Editing a nanobody against the phosphocarrier protein HPr

The target, HPr from Anaerolineaceae: MKELNIYLNNQSGLHARPAKNFVNFVKEYSSDIAVLHGGKKANGKSLISILTLGVESGSTIKIEITGEDEEAAFSSLKESIEKGLLGE

The starting nanobody: QVQLQESGGGLVQAGGSLRLSCAASGSTSSIKVTGWYRQAPGKEREFVAGILRNGVTDYADSVKGRFTISRDNAKNTVYLQMNSLKPEDTAVYYCAVDTRDSPKYYYFNDDSRNYWGQGTQVTVSS

Predicted structure:
Amino acid sequence: MKELNIYLNNQSGLHARPAKNFVNFVKEYSSDIAVLHGGKKANGKSLISILTLGVESGSTIKIEITGEDEEAAFSSLKESIEKGLLGE
Amino acid sequence: QVQLQESGGGLVQAGGSLRLSCAASGSTSSIKVTGWYRQAPGKEREFVAGILRNGVTDYADSVKGRFTISRDNAKNTVYLQMNSLKPEDTAVYYCAVDTRDSPKYYYFNDDSRNYWGQGTQVTVSS
């Protein structure tokens, strides 16, 4: 299992467009993706699950990645977030 | 350049407490995040706790509710208060900081920090 503990300082947190971009990105990997915030756990490949989590800017989240391609998914997700996956 | 010096390690019985200190010197105004990490023999180094410049903190699940990270800006020192210690907390504890820009996000558990202390041993006996 790979983990990212990340503080979000983007404009919209994980609402609307950032949530859609995140879900579309992680769906390309076979690994299970979970997003944890405020004691809740969301399926990272489910847009409704992510939106229900209610992640705002200034939040800390944990992303758990588990599967055969977990190393590739972890590295690619981290790089993509750095390059603007979650927007401004 | 940032220099880090850890202190406060030692031998303690299970259930006891210790407070670790990480004193920073040099270009301390450039520090964006400070973290505590630990490495037990034969294991990979793992994240324990972190504090951002803006005061936001995060913890590894294994230490939540038992450990508290705090900062004294006047002394350029970050503390790790460790309560309810268990034998599995036995490790060398490292302080690390990152001075590089990350304008939209900060990773608490990034173990590629650019400045590290030398470590302090914590041993918890049963």

The site centers on a target strand, Glu3 to Leu8, with the loop after it, a neighboring strand bearing Thr60 and Lys62, and a helix bearing Lys78, Ile81 and Glu82. The binder's CDR3 pairs with the first strand through backbone hydrogen bonds, while CDR2 meets target Asn5 and Tyr7. Numbering is sequential along each chain.

All structures and binding outcomes here are computed, not measured. Each mutant is made from and compared with the reference, the best design so far.

1. Q: Binder Phe108, in CDR3, packs on target Asn5 and Thr60 and pairs its backbone with Asn5. What does changing phenylalanine 108 to tyrosine do? A: Predicted affinity falls sharply, and no reliable pose emerges. The added hydroxyl may lack room or a polar partner here. The starting design remains the reference.

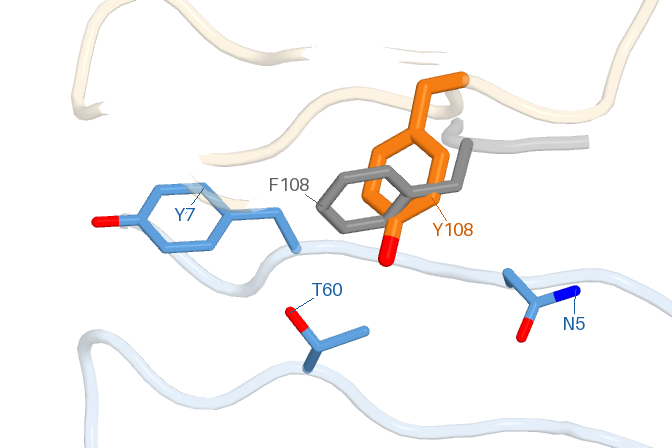
Phenylalanine 108 to tyrosine near target Asn5, Tyr7 and Thr60, with the old side chain gray, the new one orange and target residues blue. The close-ups each come from a single predicted structure, whose polar contacts are dashed; the text goes by what most predictions agree on, which may be fewer bonds.

2. Q: In CDR3, Lys104 forms a salt bridge with target Glu88 and backbone bonds with Asn9 and Asn10, while Tyr107 packs on target Leu4, Ile6 and Lys78. What follows from lysine 104 to glutamine with tyrosine 107 to proline? A: The mutant is a far poorer predicted binder, with no settled position. Proline could distort the paired strand, and glutamine gives up the charge, but their effects cannot be separated.

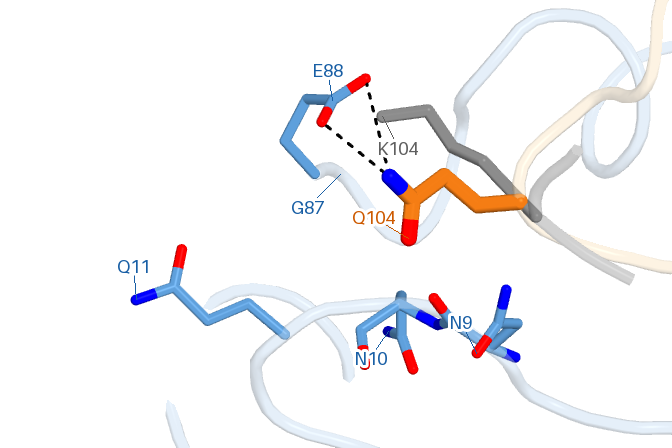
Lysine 104 to glutamine near target Asn9, Asn10 and Glu88.

3. Q: Asp58, in CDR2, hydrogen-bonds to target Asn5. How does aspartate 58 to asparagine fare? A: Predicted affinity rises, and this mutant becomes the reference. Asn58 keeps the hydrogen bond and also packs against Asn5. A neutral amide is probably easier to bury than a carboxylate, and it can both donate and accept hydrogen bonds.

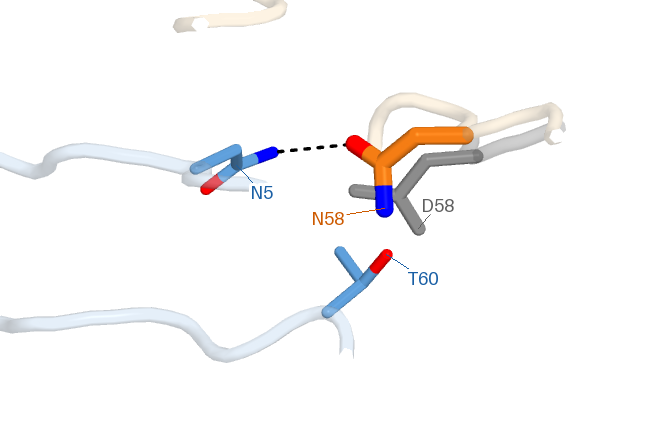
Aspartate 58 to asparagine near target Asn5 and Thr60.

4. Q: Binder Tyr107 lies against target Leu4, Ile6, Lys78 and Glu82, and Phe108 against target Asn5 and Thr60. What about tyrosine 107 to serine with phenylalanine 108 to lysine? A: The pair is computed to be strongly unfavorable, and the model cannot place the binder with confidence. Two packing rings give way to polar side chains, and either loss might suffice.

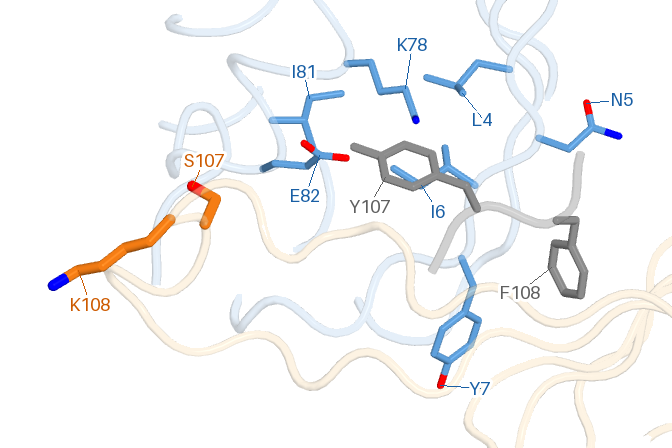
Tyrosine 107 to serine and phenylalanine 108 to lysine, overlaid on the reference pose near target Leu4, Asn5, Ile6 and Lys78.

5. Q: Binder Asn58 both bonds to and packs on target Asn5. What happens with asparagine 58 to arginine? A: Predicted affinity falls steeply, leaving no dependable pose. Arginine is long and charged, and may not fit a spot that accommodates the shorter aspartate and asparagine.

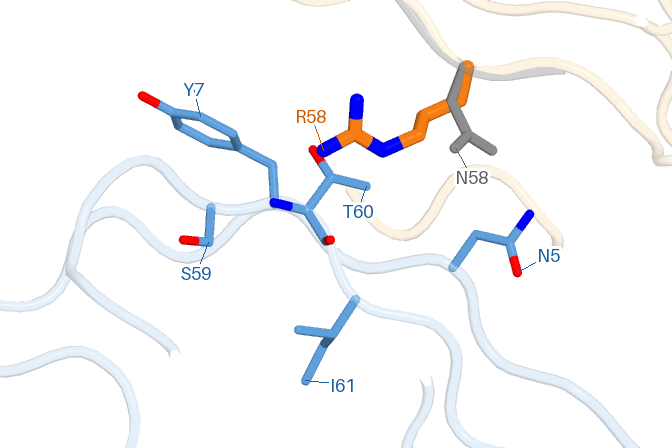
Asparagine 58 to arginine, overlaid on the reference pose near target Asn5, Tyr7 and Thr60.

6. Q: In CDR3, Tyr105 packs on target Ile6 and Ile81, and Tyr107 sits between the target's strand and helix. What comes of tyrosine 105 to arginine with tyrosine 107 to alanine? A: This is a much poorer predicted binder, and its placement is uncertain. Arginine would bring charge to a nonpolar patch, and alanine would leave a gap. Either or both could be responsible.

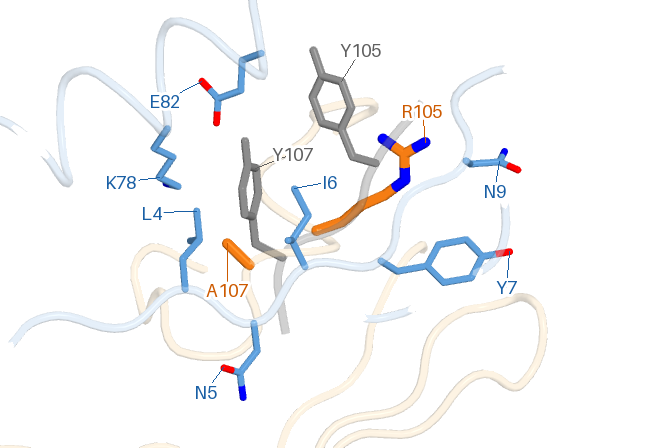
Tyrosine 105 to arginine and tyrosine 107 to alanine, overlaid on the reference pose near target Leu4, Ile6, Asn9 and Lys78.

7. Q: Besides packing on target Leu4, Ile6, Lys78 and Glu82, binder Tyr107 hydrogen-bonds to the backbone of Lys78. What is the effect of tyrosine 107 to phenylalanine? A: The edit is computed to be favorable and is carried forward. The hydrogen bond goes, but the ring keeps its packing and adds target Ile81. Binder Asp110 now packs on Lys78 too, though it comes near the like charge of Glu82. This largely nonpolar groove seems to value the ring more than the hydroxyl.

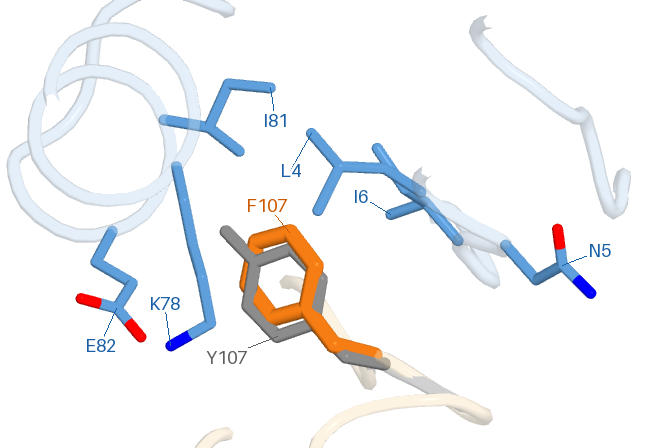
Tyrosine 107 to phenylalanine near target Leu4, Ile6, Lys78, Ile81 and Glu82.

8. Q: Tyr106, in CDR3, packs on target Tyr7 and pairs with its backbone. Where does tyrosine 106 to phenylalanine lead? A: Predicted affinity falls, so the reference stands. Phe106 keeps both interactions, and the contacts do not explain the loss. The same substitution can have opposite effects at adjacent positions, which in a strand face opposite ways.

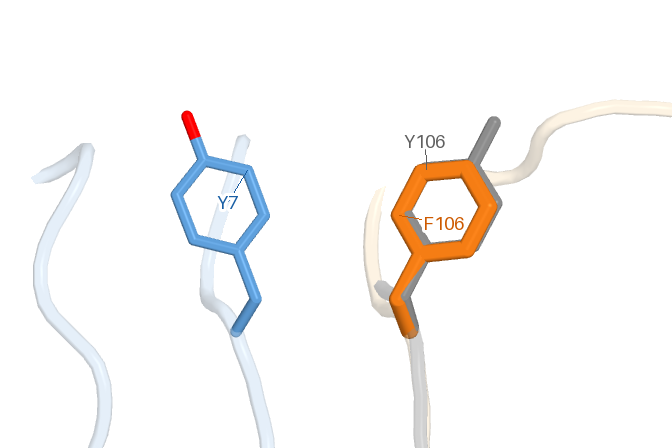
Tyrosine 106 to phenylalanine beside target Tyr7.

9. Q: Binder Tyr106 rests on target Tyr7, while Asn109, also in CDR3, bonds to the backbone of target Glu3 and Asn5 and packs on Leu4 and Asn5. How does tyrosine 106 to leucine fare with asparagine 109 to methionine? A: Together they are computed to be very unfavorable, and no convincing complex forms. Methionine cannot reproduce an amide's hydrogen bonds, a plausible cause, though leucine may share the blame.

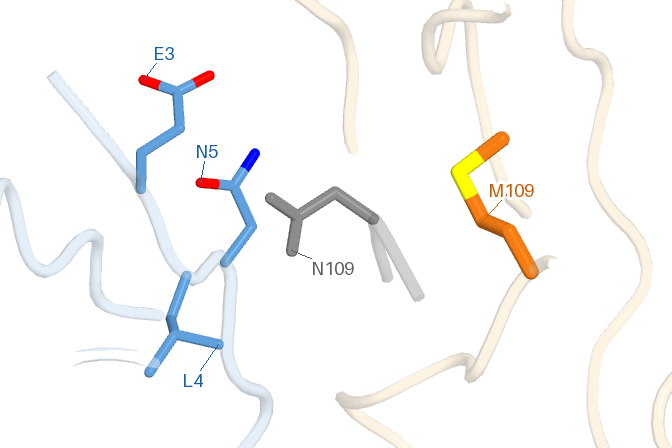
Asparagine 109 to methionine, overlaid on the reference pose near target Glu3, Leu4 and Asn5.

10. Q: Arg100, in CDR3, makes no lasting contact with the target. What does arginine 100 to lysine do? A: Predicted affinity falls a long way. Lysine keeps the charge and likewise stays clear of the target, so the contacts offer no explanation. Arginine may help hold the loop in shape.

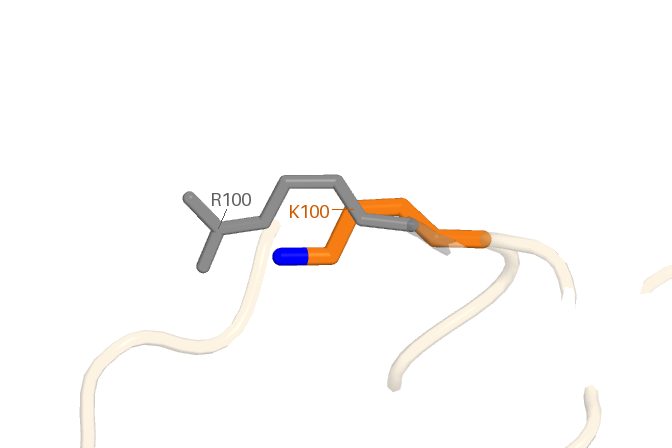
Arginine 100 to lysine, with no target residue close enough to draw.

11. Q: Binder Phe108 still covers target Asn5 and Thr60. What results from phenylalanine 108 to valine? A: The mutant is a markedly poorer predicted binder. Valine keeps the backbone pairing and packing with Asn5 but misses Thr60. Binder Lys104 gains a backbone bond to target Asn10, yet binder Asn58 and Pro103 lose their bonds to target Asn5 and Asn9. The smaller side chain probably loosens the surrounding interface.

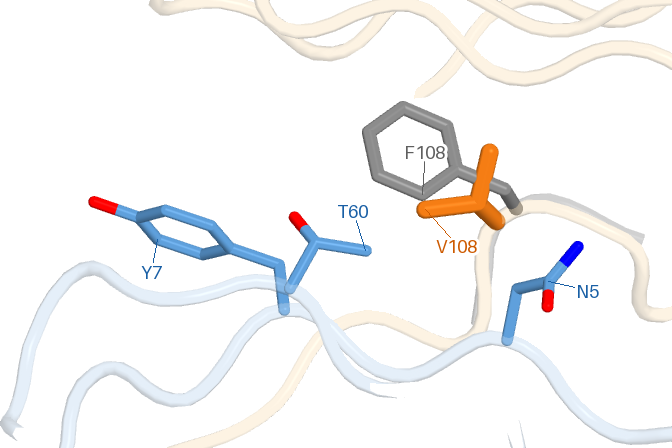
Phenylalanine 108 to valine near target Asn5, Tyr7 and Thr60.

12. Q: Neither Thr57 in CDR2 nor Asp111 in CDR3 touches the target consistently. What about threonine 57 to alanine with aspartate 111 to serine? A: Predicted affinity rises, and both edits join the reference. Neither new residue makes steady contact. Binder Lys104 gains the backbone bond to target Asn10, but it also does so in mutant 11, so that alone explains little. The benefit may come through loop shape or charge, and neither edit can be credited alone.

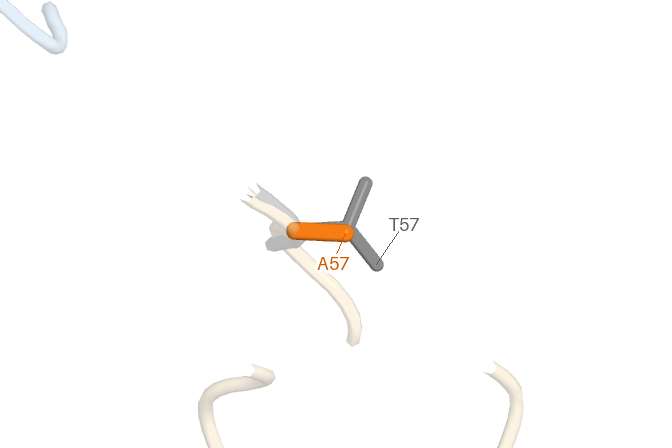
Threonine 57 to alanine, with no target residue close enough to draw.

13. Q: Binder Tyr105 now packs on target Leu8, Asn10, Ile81 and Leu86 and bonds to the backbone of Gly87. What follows from tyrosine 105 to glycine? A: The edit is computed to be highly unfavorable. Glycine only grazes target Tyr7 and Asn9, the binder shifts, and its Lys104 loses the bond to Asn10. Glycine's flexibility may unsettle the paired strand, beyond any cost of removing the ring.

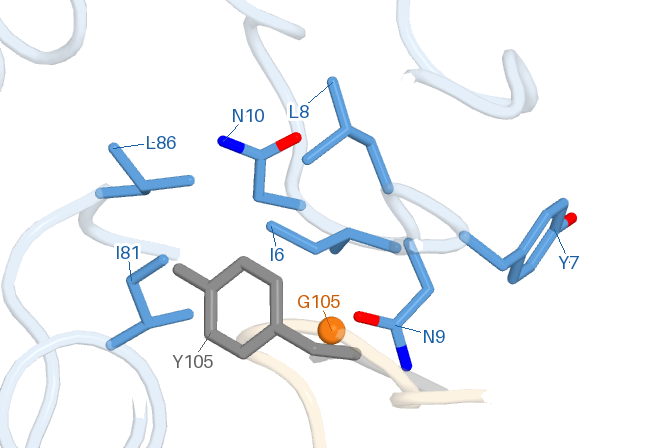
Tyrosine 105 to glycine near target Leu8, Asn10, Ile81 and Leu86.

14. Q: In this reference, binder Phe108 packs on target Asn5, Tyr7 and Thr60. What happens with phenylalanine 108 to leucine? A: Predicted affinity falls heavily. Leucine holds the backbone pairing but packs only on Asn5. Being hydrophobic is apparently not enough, since spanning all three residues seems to take a broad, flat ring.

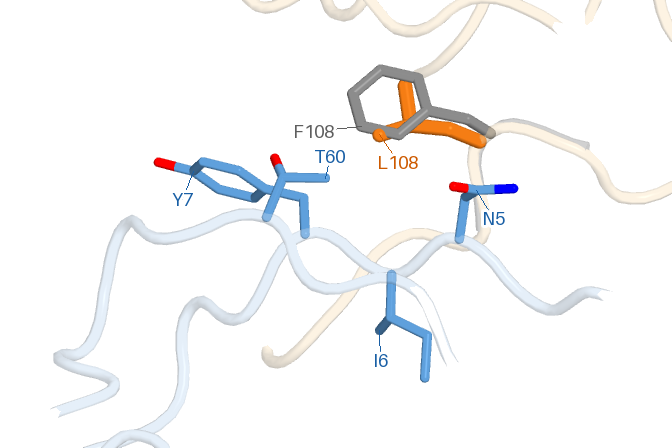
Phenylalanine 108 to leucine near target Asn5, Tyr7 and Thr60.

15. Q: Among those contacts of binder Phe108, target Asn5 and Thr60 are polar. How does phenylalanine 108 to asparagine fare? A: It gives a far poorer predicted binder that finds no trustworthy pose. Any hydrogen bonds a small amide might offer presumably cannot replace the ring's packing.

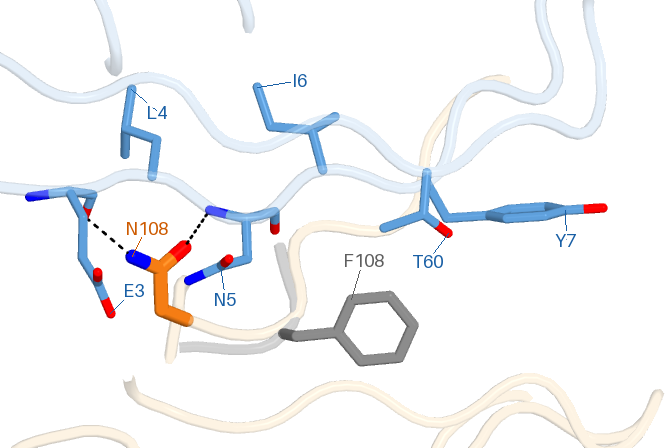
Phenylalanine 108 to asparagine near target Asn5, Tyr7 and Thr60.

16. Q: Binder Tyr105 lies on target Leu8, Asn10, Ile81 and Leu86, and Tyr106 pairs with and packs on target Tyr7. What comes of tyrosine 105 to alanine with tyrosine 106 to isoleucine? A: The mutant is a better predicted binder and becomes the reference. Ala105 only brushes target Ile6, Tyr7 and Ile81, while Ile106 keeps both interactions with Tyr7. Alanine is less flexible than glycine, and beta-branched isoleucine favors an extended backbone, so the strand may be steadier. Neither edit is tested alone, but in combination both rings prove dispensable.

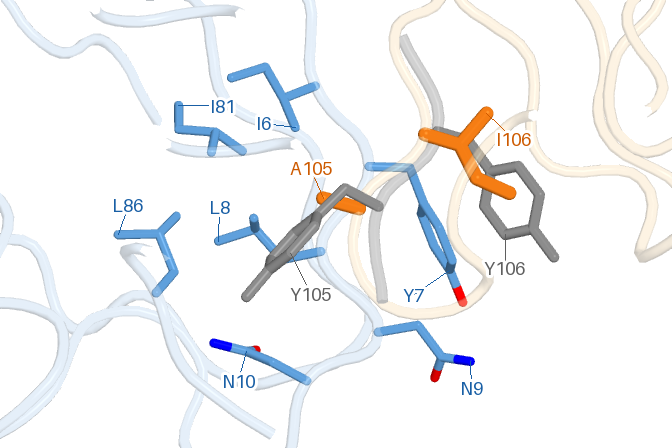
Tyrosine 105 to alanine and tyrosine 106 to isoleucine near target Ile6, Tyr7, Leu8 and Ile81.

Mutant 16 is the best design overall, with a confidently modelled interface and predicted affinity far above the start. It carries Ala57, Asn58, Ala105, Ile106, Phe107 and Ser111.

Its sequence: QVQLQESGGGLVQAGGSLRLSCAASGSTSSIKVTGWYRQAPGKEREFVAGILRNGVANYADSVKGRFTISRDNAKNTVYLQMNSLKPEDTAVYYCAVDTRDSPKAIFFNDSSRNYWGQGTQVTVSS

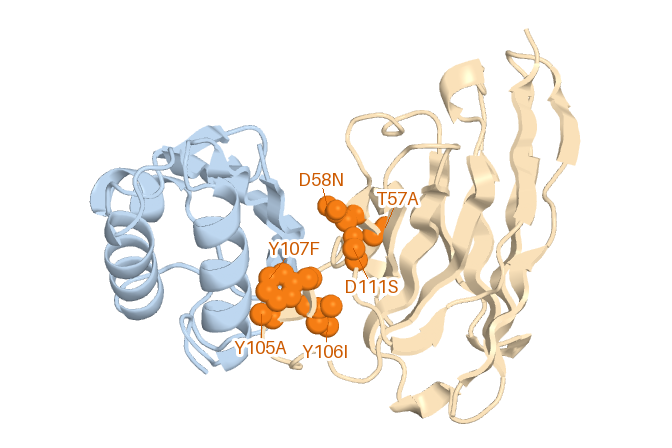
The final complex, with the target pale blue, the binder pale orange and side chains that differ from the start as orange spheres.

What does this target want from a binder? The predictions favor a CDR3 that pairs along its exposed strand, with binder positions 104, 106 and 108 bonding to the backbone of target Asn9 and Asn10, Tyr7 and Asn5, respectively. They favor phenylalanine at 107, in the groove by target Leu4, Ile6 and Ile81, and at 108, across target Asn5, Tyr7 and Thr60. Binder position 58 does best with a short, neutral amide against target Asn5, and alanine at 105 works alongside isoleucine at 106. The best model also keeps binder Asn109 on the target backbone, Leu52, Asn54 and Val56 around target Tyr7, and salt bridges from binder Asp61 and Asp110 to target Lys62 and Lys78.

On the binder, the predictions disfavor every replacement tried at 108, along with arginine at 58, glycine at 105 and phenylalanine at 106. Removing the ring at 107 or the amide at 109 looks risky, though both are tested only in pairs. Even away from the interface, the predictions favor keeping Arg100 over lysine, so a residue without target contacts is not necessarily free to change.